# Editing a minibinder against an AraC/XylS-type protein

The target was a protein from Mycobacteriaceae containing an AraC/XylS-type helix-turn-helix domain. Its site combined hydrophobic and charged side chains on helices with exposed backbone in neighbouring loops.

Target sequence: MRSTDLVRPLHRDELAHRAVVDYLSSITPLGAGIVESVRTMARQLLPTGAATLEVVAAQFHLHPKTLQRRLADESATFAALIDEVRKETADRYLRTTAMSLSHLARELGYAEQSVLTRSCKRWFGIGPAAYRAKTRVRATPRRR

Starting binder, 64 residues: MSARDRGLSFLRNMWANRRKRSRRQRRVVARAFIKALRRRIAWGDDVGASAAALREALRFYRSV

Modelled complex:
């Protein structure tokens, strides 16, 4: 006898997606406004290269102009939020991991490492290799 | 699961549920999924499965 239509197995891709959605829900602060919701989405989408205003707006079932307006009401822009998330992520990986710079560029959604280098010069005043070296030296006091 | 895998899974779900979105949003989602798949192929990640998914996504994109 066939199983009822009340319960059916989920497709493999649906199960993987549910796990991702459940994870995102677990790391989004309770009562978070639109700005933090966008940051949470950006953190997940950056490695795909598709963390764009249109994609994020589509996820929230908003027109891009509506998302822009709601961000502007909070004195924010989508571009600034993406840049902040990229800087935050770069700082963390450079300080705490040995991840190659090419892989880090990928994790930030950059097409190539040269973009990461320019961004690090803008954020930190120096390139990513120099920044990593500087923060490791500061973390271990020098003898003198 | 890596952040890259979670992000792709998120886009795949948006793709799978595209019927809940306007025609313009469906096109946006398709372009995003195609871009993400091309990026995985360029990095050598799961090239066979990514190429198969890319062919399917391109068929949809041409129909929108």
């Amino acid at each position: 006898m066939r199983s009822t239509d009340l319960v059916r197995p989920l497709h493999r891709d649906e199960l993987a997606h549910r796990a991702v959605v459940d994870y995102l829900s677990s790391i989004t602060p309770l009562g978070a406004g639109i700005v933090e919701s966008v940051r949470t989405m950006a953190r997940q989408l950056l490695p795909t290269g598709a963390a764009t205003l249109e994609v994020v707006a589509a996820q929230f079932h908003l027109h891009p102009k509506t998302l822009q307006r709601r961000l502007a009401d909070e004195s924010a822009t989508f571009a600034a939020l993406i840049d902040e998330v990229r800087k935050e992520t770069a700082d963390r990986y450079l300080r705490t991991t040995a991840m190659s710079l090419s892989h880090l560029a990928r994790e930030l959604g950059y097409a190539e490492q040269s973009v990461l280098t320019r961004s690090c010069k803008r954020w930190f005043g120096i390139g990513p290799a120099a920044y990593r070296a500087k923060t490791r030296v500061r973390a271990t006091p020098r003898r003198r | 699961m890596s952040a890259r895998d979670r992000g792709l899974s998120f886009l795949r779900n948006m793709w799978a549920n595209r019927r809940k979105r306007s025609r313009r949003q469906r096109r946006v989602v398709a372009r995003a999924f195609i871009k993400a798949l091309r990026r995985r192929i360029a990095w050598g990640d799961d090239v066979g499965a990514s190429a198969a998914a890319l062919r399917e996504a391109l068929r949809f994109y041409r129909s929108v």

All structures and binding outcomes here were predicted by computer, and none was measured. Each step edited the baseline, meaning the best binder so far.

## Step 1: Alanine 32 to aspartate, aspartate 45 to glutamate

Changing alanine 32 to aspartate and aspartate 45 to glutamate was expected to reduce affinity sharply. Ala32, on the binder's second helix, had grazed target Ala50 and Val55, while its loop residue Asp45 had formed a salt bridge with target Arg106. The variant had no reliable pose. A charge beside nonpolar residues may have been costly, but neither edit was tested alone.

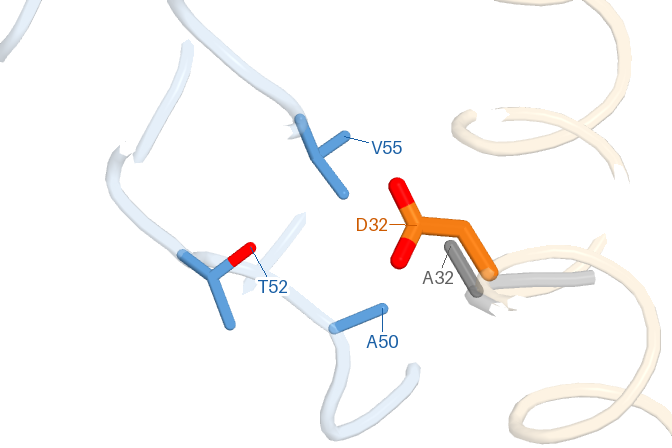
Alanine 32 to aspartate near target Ala50, Thr52 and Val55, with the old side chain gray, the new one orange and target residues blue. Each close-up shows one of several predicted models, with close polar atoms joined by dashes; the text goes by what most predictions agree on, which may be fewer bonds.

## Step 2: Phenylalanine 10 to valine

Editing phenylalanine 10 to valine was expected to enhance affinity. From the binder's first helix, the ring had reached target His17, Val20, Val21, Leu24, Met41, Leu45 and Gln59; valine kept only Met41 and Leu45. Binder Arg39 also traded a hydrogen bond to the backbone of target Tyr110 for one to Thr48. The smaller side chain may have let the binder settle better despite touching less. Val10 entered the baseline.

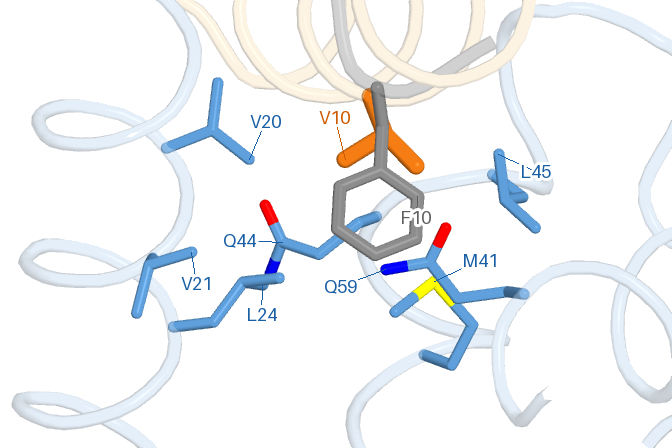
Phenylalanine 10 to valine among target Val20, Met41 and Leu45.

## Step 3: Valine 10 to phenylalanine, alanine 49 to proline

A large loss of affinity was expected from valine 10 to phenylalanine with alanine 49 to proline. The variant could not be placed confidently. Since it amounted to the starting binder plus Pro49, proline was the likely cause. Ala49 had made no lasting target contact, but proline lacks a backbone amide hydrogen and may have disrupted the binder's third helix.

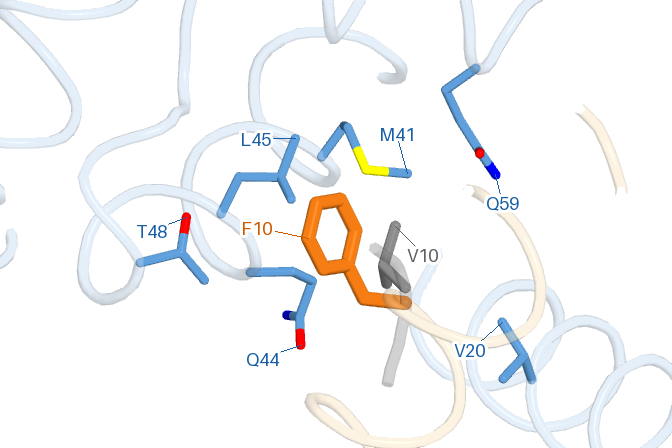
Valine 10 to phenylalanine beside target Met41, Gln44 and Leu45.

## Step 4: Methionine 14 to phenylalanine

Changing methionine 14 to phenylalanine was expected to reduce affinity greatly. Methionine had rested against target Val55, Ala58 and Gln59, whereas phenylalanine met target Leu15 and Ala19 in a different pose. The original patch probably accommodated a flexible chain better than a rigid ring.

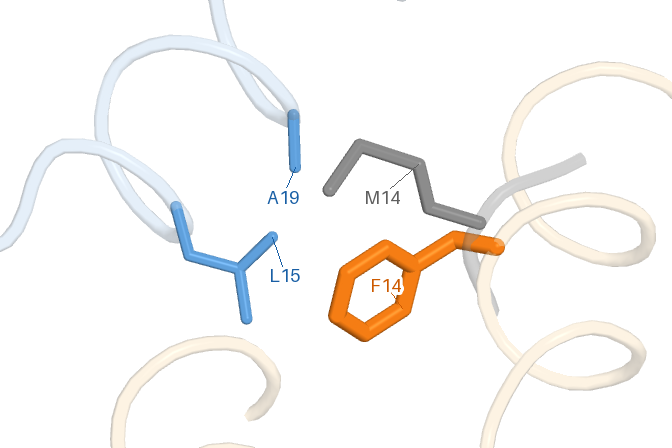
Methionine 14 to phenylalanine with target Leu15 and Ala19.

## Step 5: Arginine 6 to tyrosine, alanine 32 to serine

Together, arginine 6 to tyrosine and alanine 32 to serine were expected to reduce affinity severely. Binder Arg6 had hydrogen-bonded to target Tyr23 and lain against it, while binder Ala32 had brushed target Ala50 and Val55. No dependable pose emerged, so the contacts could not apportion the loss.

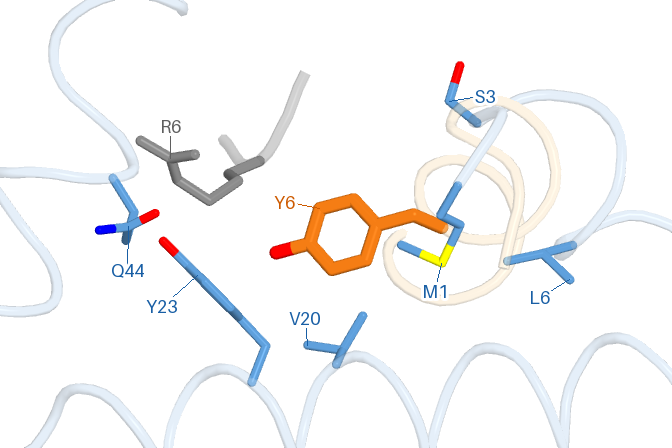
Arginine 6 to tyrosine near target Val20, Tyr23 and Gln44.

## Step 6: Glycine 7 to aspartate, leucine 8 to histidine

Expected affinity fell steeply with glycine 7 to aspartate and leucine 8 to histidine. Both original residues had lightly touched target Thr48, and the glycine also bordered target Gln44 and Leu45. The variant's placement was uncertain. This stretch of the first helix may have had little room for a charged group.

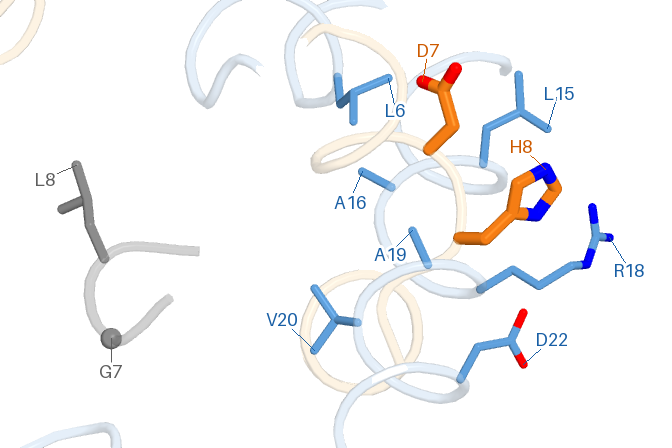
Glycine 7 to aspartate and leucine 8 to histidine, with target Leu15, Ala19 and Asp22.

## Step 7: Arginine 6 to tyrosine

On its own, arginine 6 to tyrosine was expected to reduce affinity. Tyrosine gave up the contacts with target Tyr23 and only skimmed target Gln44. The pose shifted, and binder Arg39 lost its bond to target Thr48. The loss was milder than in step 5, suggesting that Ser32 had added to the damage there.

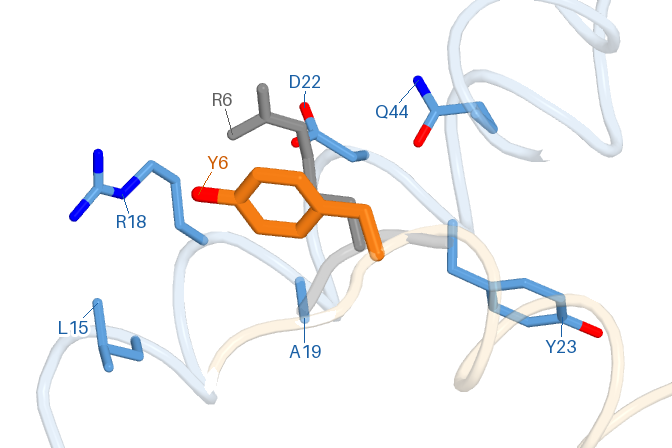
Arginine 6 to tyrosine beside target Asp22, Tyr23 and Gln44.

## Step 8: Alanine 16 to serine

Editing alanine 16 to serine was expected to leave affinity essentially unchanged. Neither residue engaged the target consistently, so the added hydroxyl presumably had little to offer. The baseline kept Ala16.

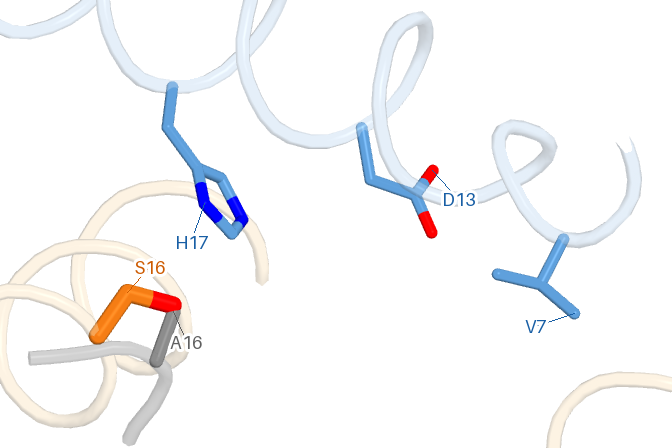
Alanine 16 to serine with target Val7, Asp13 and His17.

## Step 9: Leucine 8 to asparagine

Changing leucine 8 to asparagine was expected to reduce affinity markedly. Both side chains merely grazed target Thr48, but the binder moved: its Arg4 stopped packing against target Arg106, and its Ala36 and Arg39 lost packing and a hydrogen bond, respectively, with target Thr48. Asparagine favors helices less than leucine does, so the effect may have been indirect.

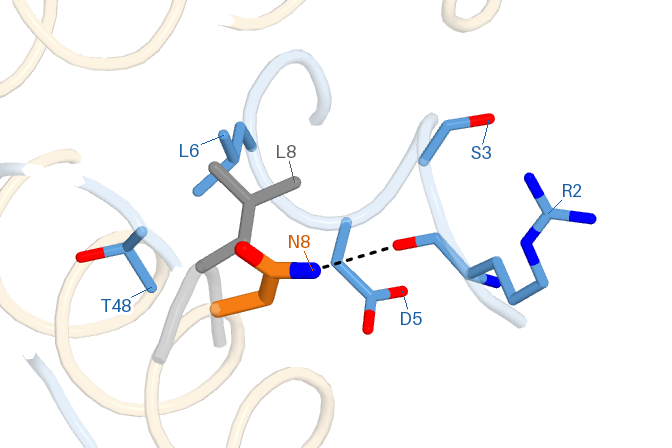
Leucine 8 to asparagine with target Asp5, Leu6 and Thr48.

## Step 10: Arginine 4 to tyrosine

Reduced affinity was expected from arginine 4 to tyrosine. Arginine had lain against target Pro47 and Arg106 and formed a salt bridge with target Glu107. Tyrosine contacted target Pro47 and Thr48 but could not replace that charge pair, which apparently outweighed any repulsion between the arginines.

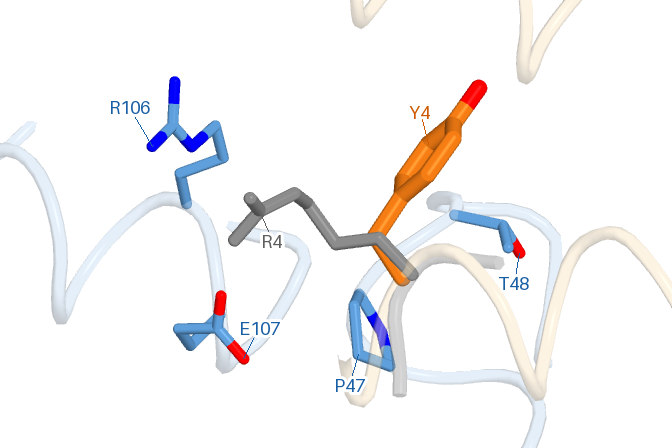
Arginine 4 to tyrosine among target Pro47, Thr48, Arg106 and Glu107.

## Step 11: Glutamine 25 to leucine, lysine 35 to threonine

Combining glutamine 25 to leucine with lysine 35 to threonine was expected to enhance affinity. On the binder's second helix, Leu25 brushed target Ala58 as glutamine had, while Thr35 stayed against target Gly49 without lysine's hydrogen bond to its backbone. The pose shifted, and binder Ala36 and Arg39 lost contacts with target Thr48. These changes did not explain the gain. Both edits joined the baseline.

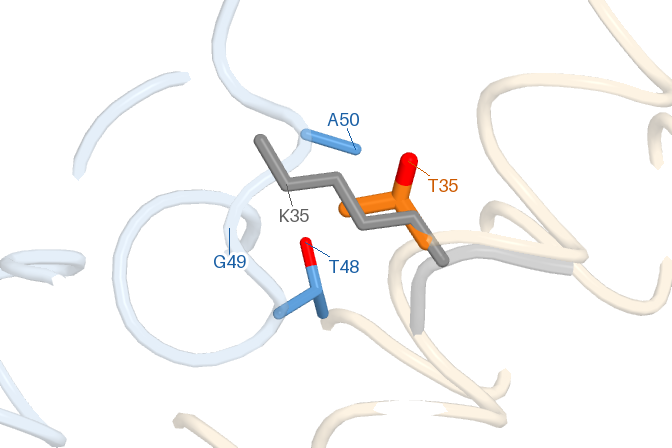
Lysine 35 to threonine beside target Thr48, Gly49 and Ala50.

## Step 12: Valine 28 to tyrosine, arginine 39 to histidine

Valine 28 to tyrosine with arginine 39 to histidine was expected to reduce affinity drastically. Binder Val28 had rested on target Glu54, and binder Arg39 had hydrogen-bonded to the backbones of target Pro47, Arg106 and Tyr110. Histidine was probably too short to span that network, although two edits and no trustworthy pose left the cause open.

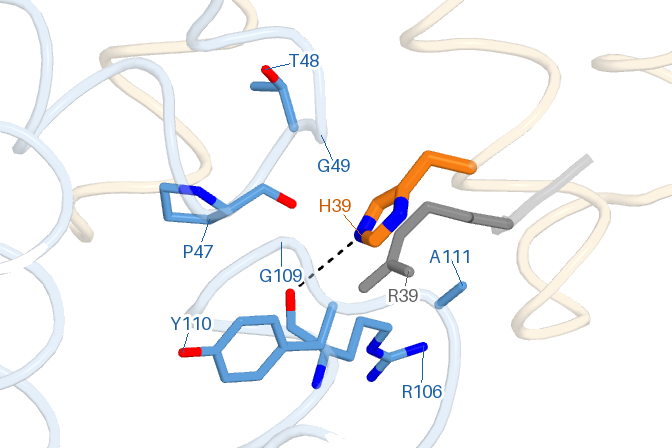
Arginine 39 to histidine among target Pro47, Arg106 and Tyr110.

## Step 13: Arginine 40 to aspartate

Expected affinity declined with arginine 40 to aspartate. Arginine had scarcely touched target Arg106, and aspartate formed a salt bridge with it. However, binder Arg4 lost its own bridge to target Glu107, so the new pair may have displaced a more valuable one.

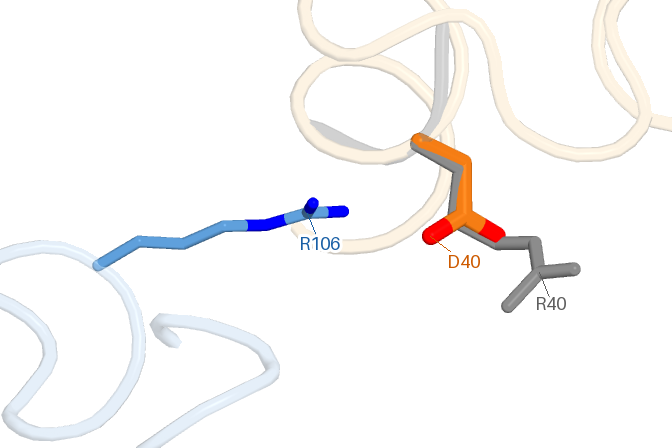
Arginine 40 to aspartate beside target Arg106.

## Step 14: Valine 10 to histidine, arginine 40 to glutamate

Pairing valine 10 to histidine with arginine 40 to glutamate was expected to reduce affinity. Histidine kept target Met41, reached Tyr23 and hydrogen-bonded to Gln44, while glutamate formed a salt bridge with target Arg106. Yet binder position 10 lost target Leu45, and binder Met14 lost target Val55. The polar gains perhaps failed to repay the lost hydrophobic packing.

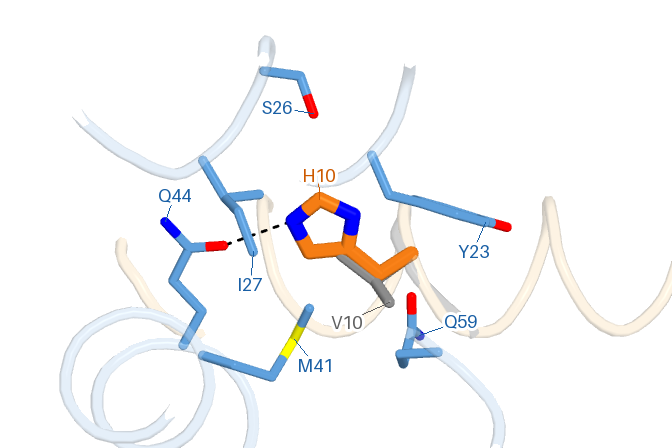
Valine 10 to histidine among target Tyr23, Met41 and Gln44.

## Step 15: Arginine 4 to methionine

Editing arginine 4 to methionine was expected to reduce affinity. Methionine settled against target Pro47 and Thr48, giving up the salt bridge to target Glu107 and a hydrogen bond to target His103. As with tyrosine, packing seemed a poor substitute for arginine's charged tip.

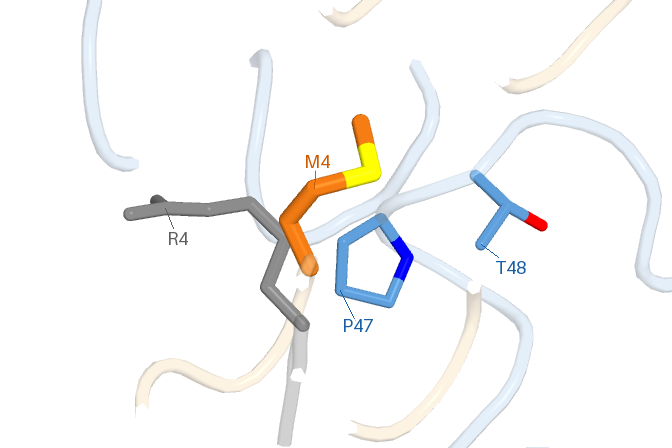
Arginine 4 to methionine beside target Pro47 and Thr48.

## Step 16: Lysine 20 to arginine, leucine 25 to glutamine

Lower affinity was expected from lysine 20 to arginine with leucine 25 to glutamine. Binder position 20 had no persistent contact either way, and position 25 exchanged a faint touch on target Ala58 for one on Leu62. Alongside step 11, this hinted that Leu25 helped, though it was never isolated and the contacts gave no clear reason.

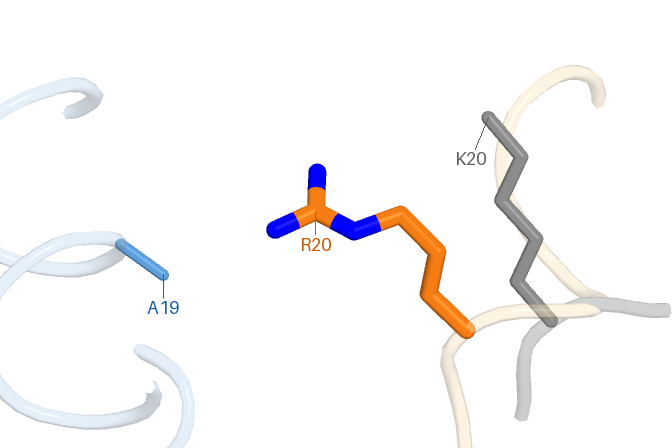
Lysine 20 to arginine with target Ala19.

## Step 17: Arginine 24 to tryptophan, arginine 39 to aspartate

Changing arginine 24 to tryptophan and arginine 39 to aspartate was expected to reduce affinity greatly. No reliable pose remained. Binder Arg24 had only skimmed target His63 and Pro64, whereas binder Arg39 had bonded to the target backbone. Aspartate cannot donate those hydrogen bonds, making it the likelier, though unproven, cause.

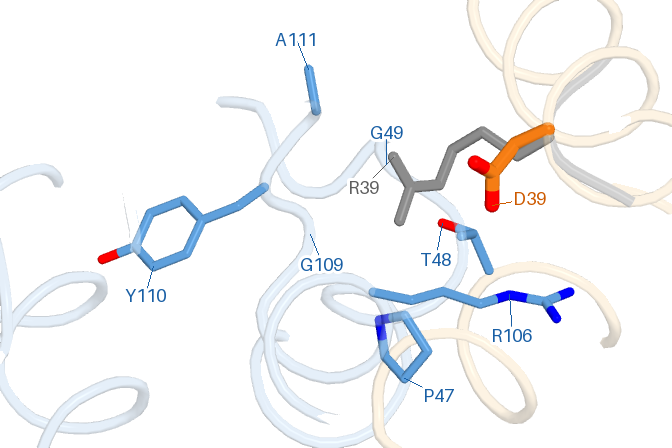
Arginine 39 to aspartate among target Pro47, Gly49, Arg106 and Tyr110.

## The resulting binder

The best design came from step 11 and carried phenylalanine 10 to valine, glutamine 25 to leucine and lysine 35 to threonine. Together, these were expected to enhance affinity greatly over the start.

Final sequence: MSARDRGLSVLRNMWANRRKRSRRLRRVVARAFITALRRRIAWGDDVGASAAALREALRFYRSV

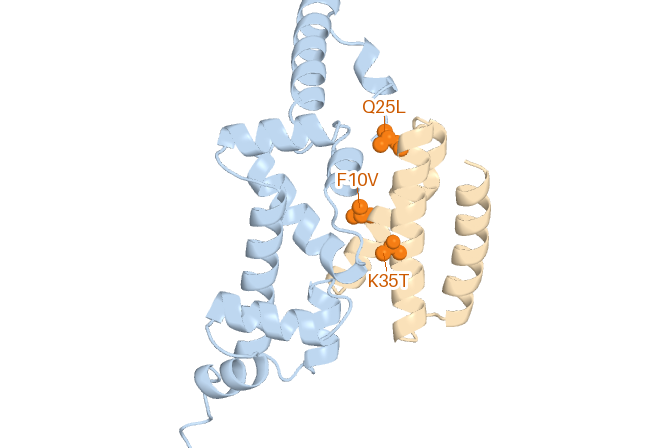
The whole final complex, with the target pale blue, the binder pale orange and side chains that differ from the start as orange spheres.

## What this target wants

On the binder's first helix, the predictions favored modestly sized hydrophobic side chains: Val10 against target Met41 and Leu45, Leu11 against target Leu45 and Thr48, and flexible Met14 against target Val55, Ala58 and Gln59. They also favored keeping binder Gly7, whose backbone bonded to that of target Gln44, and binder Leu8.

Arginine was preferred at binder position 4, pairing with target Glu107, and probably at 39, bonding to the target backbone. Binder Trp43 and Asp45 supplied packing and a salt bridge at target Arg106, although neither was tested alone. Binder Leu25 and Thr35 were favored as a pair.

The predictions argued against phenylalanine at binder positions 10 or 14, neutral replacements at 4, proline at 49, acidic residues at 40 and, less certainly, polar residues at 32. They favored preserving the existing fit over adding a salt bridge or hydrogen bond that disturbed it.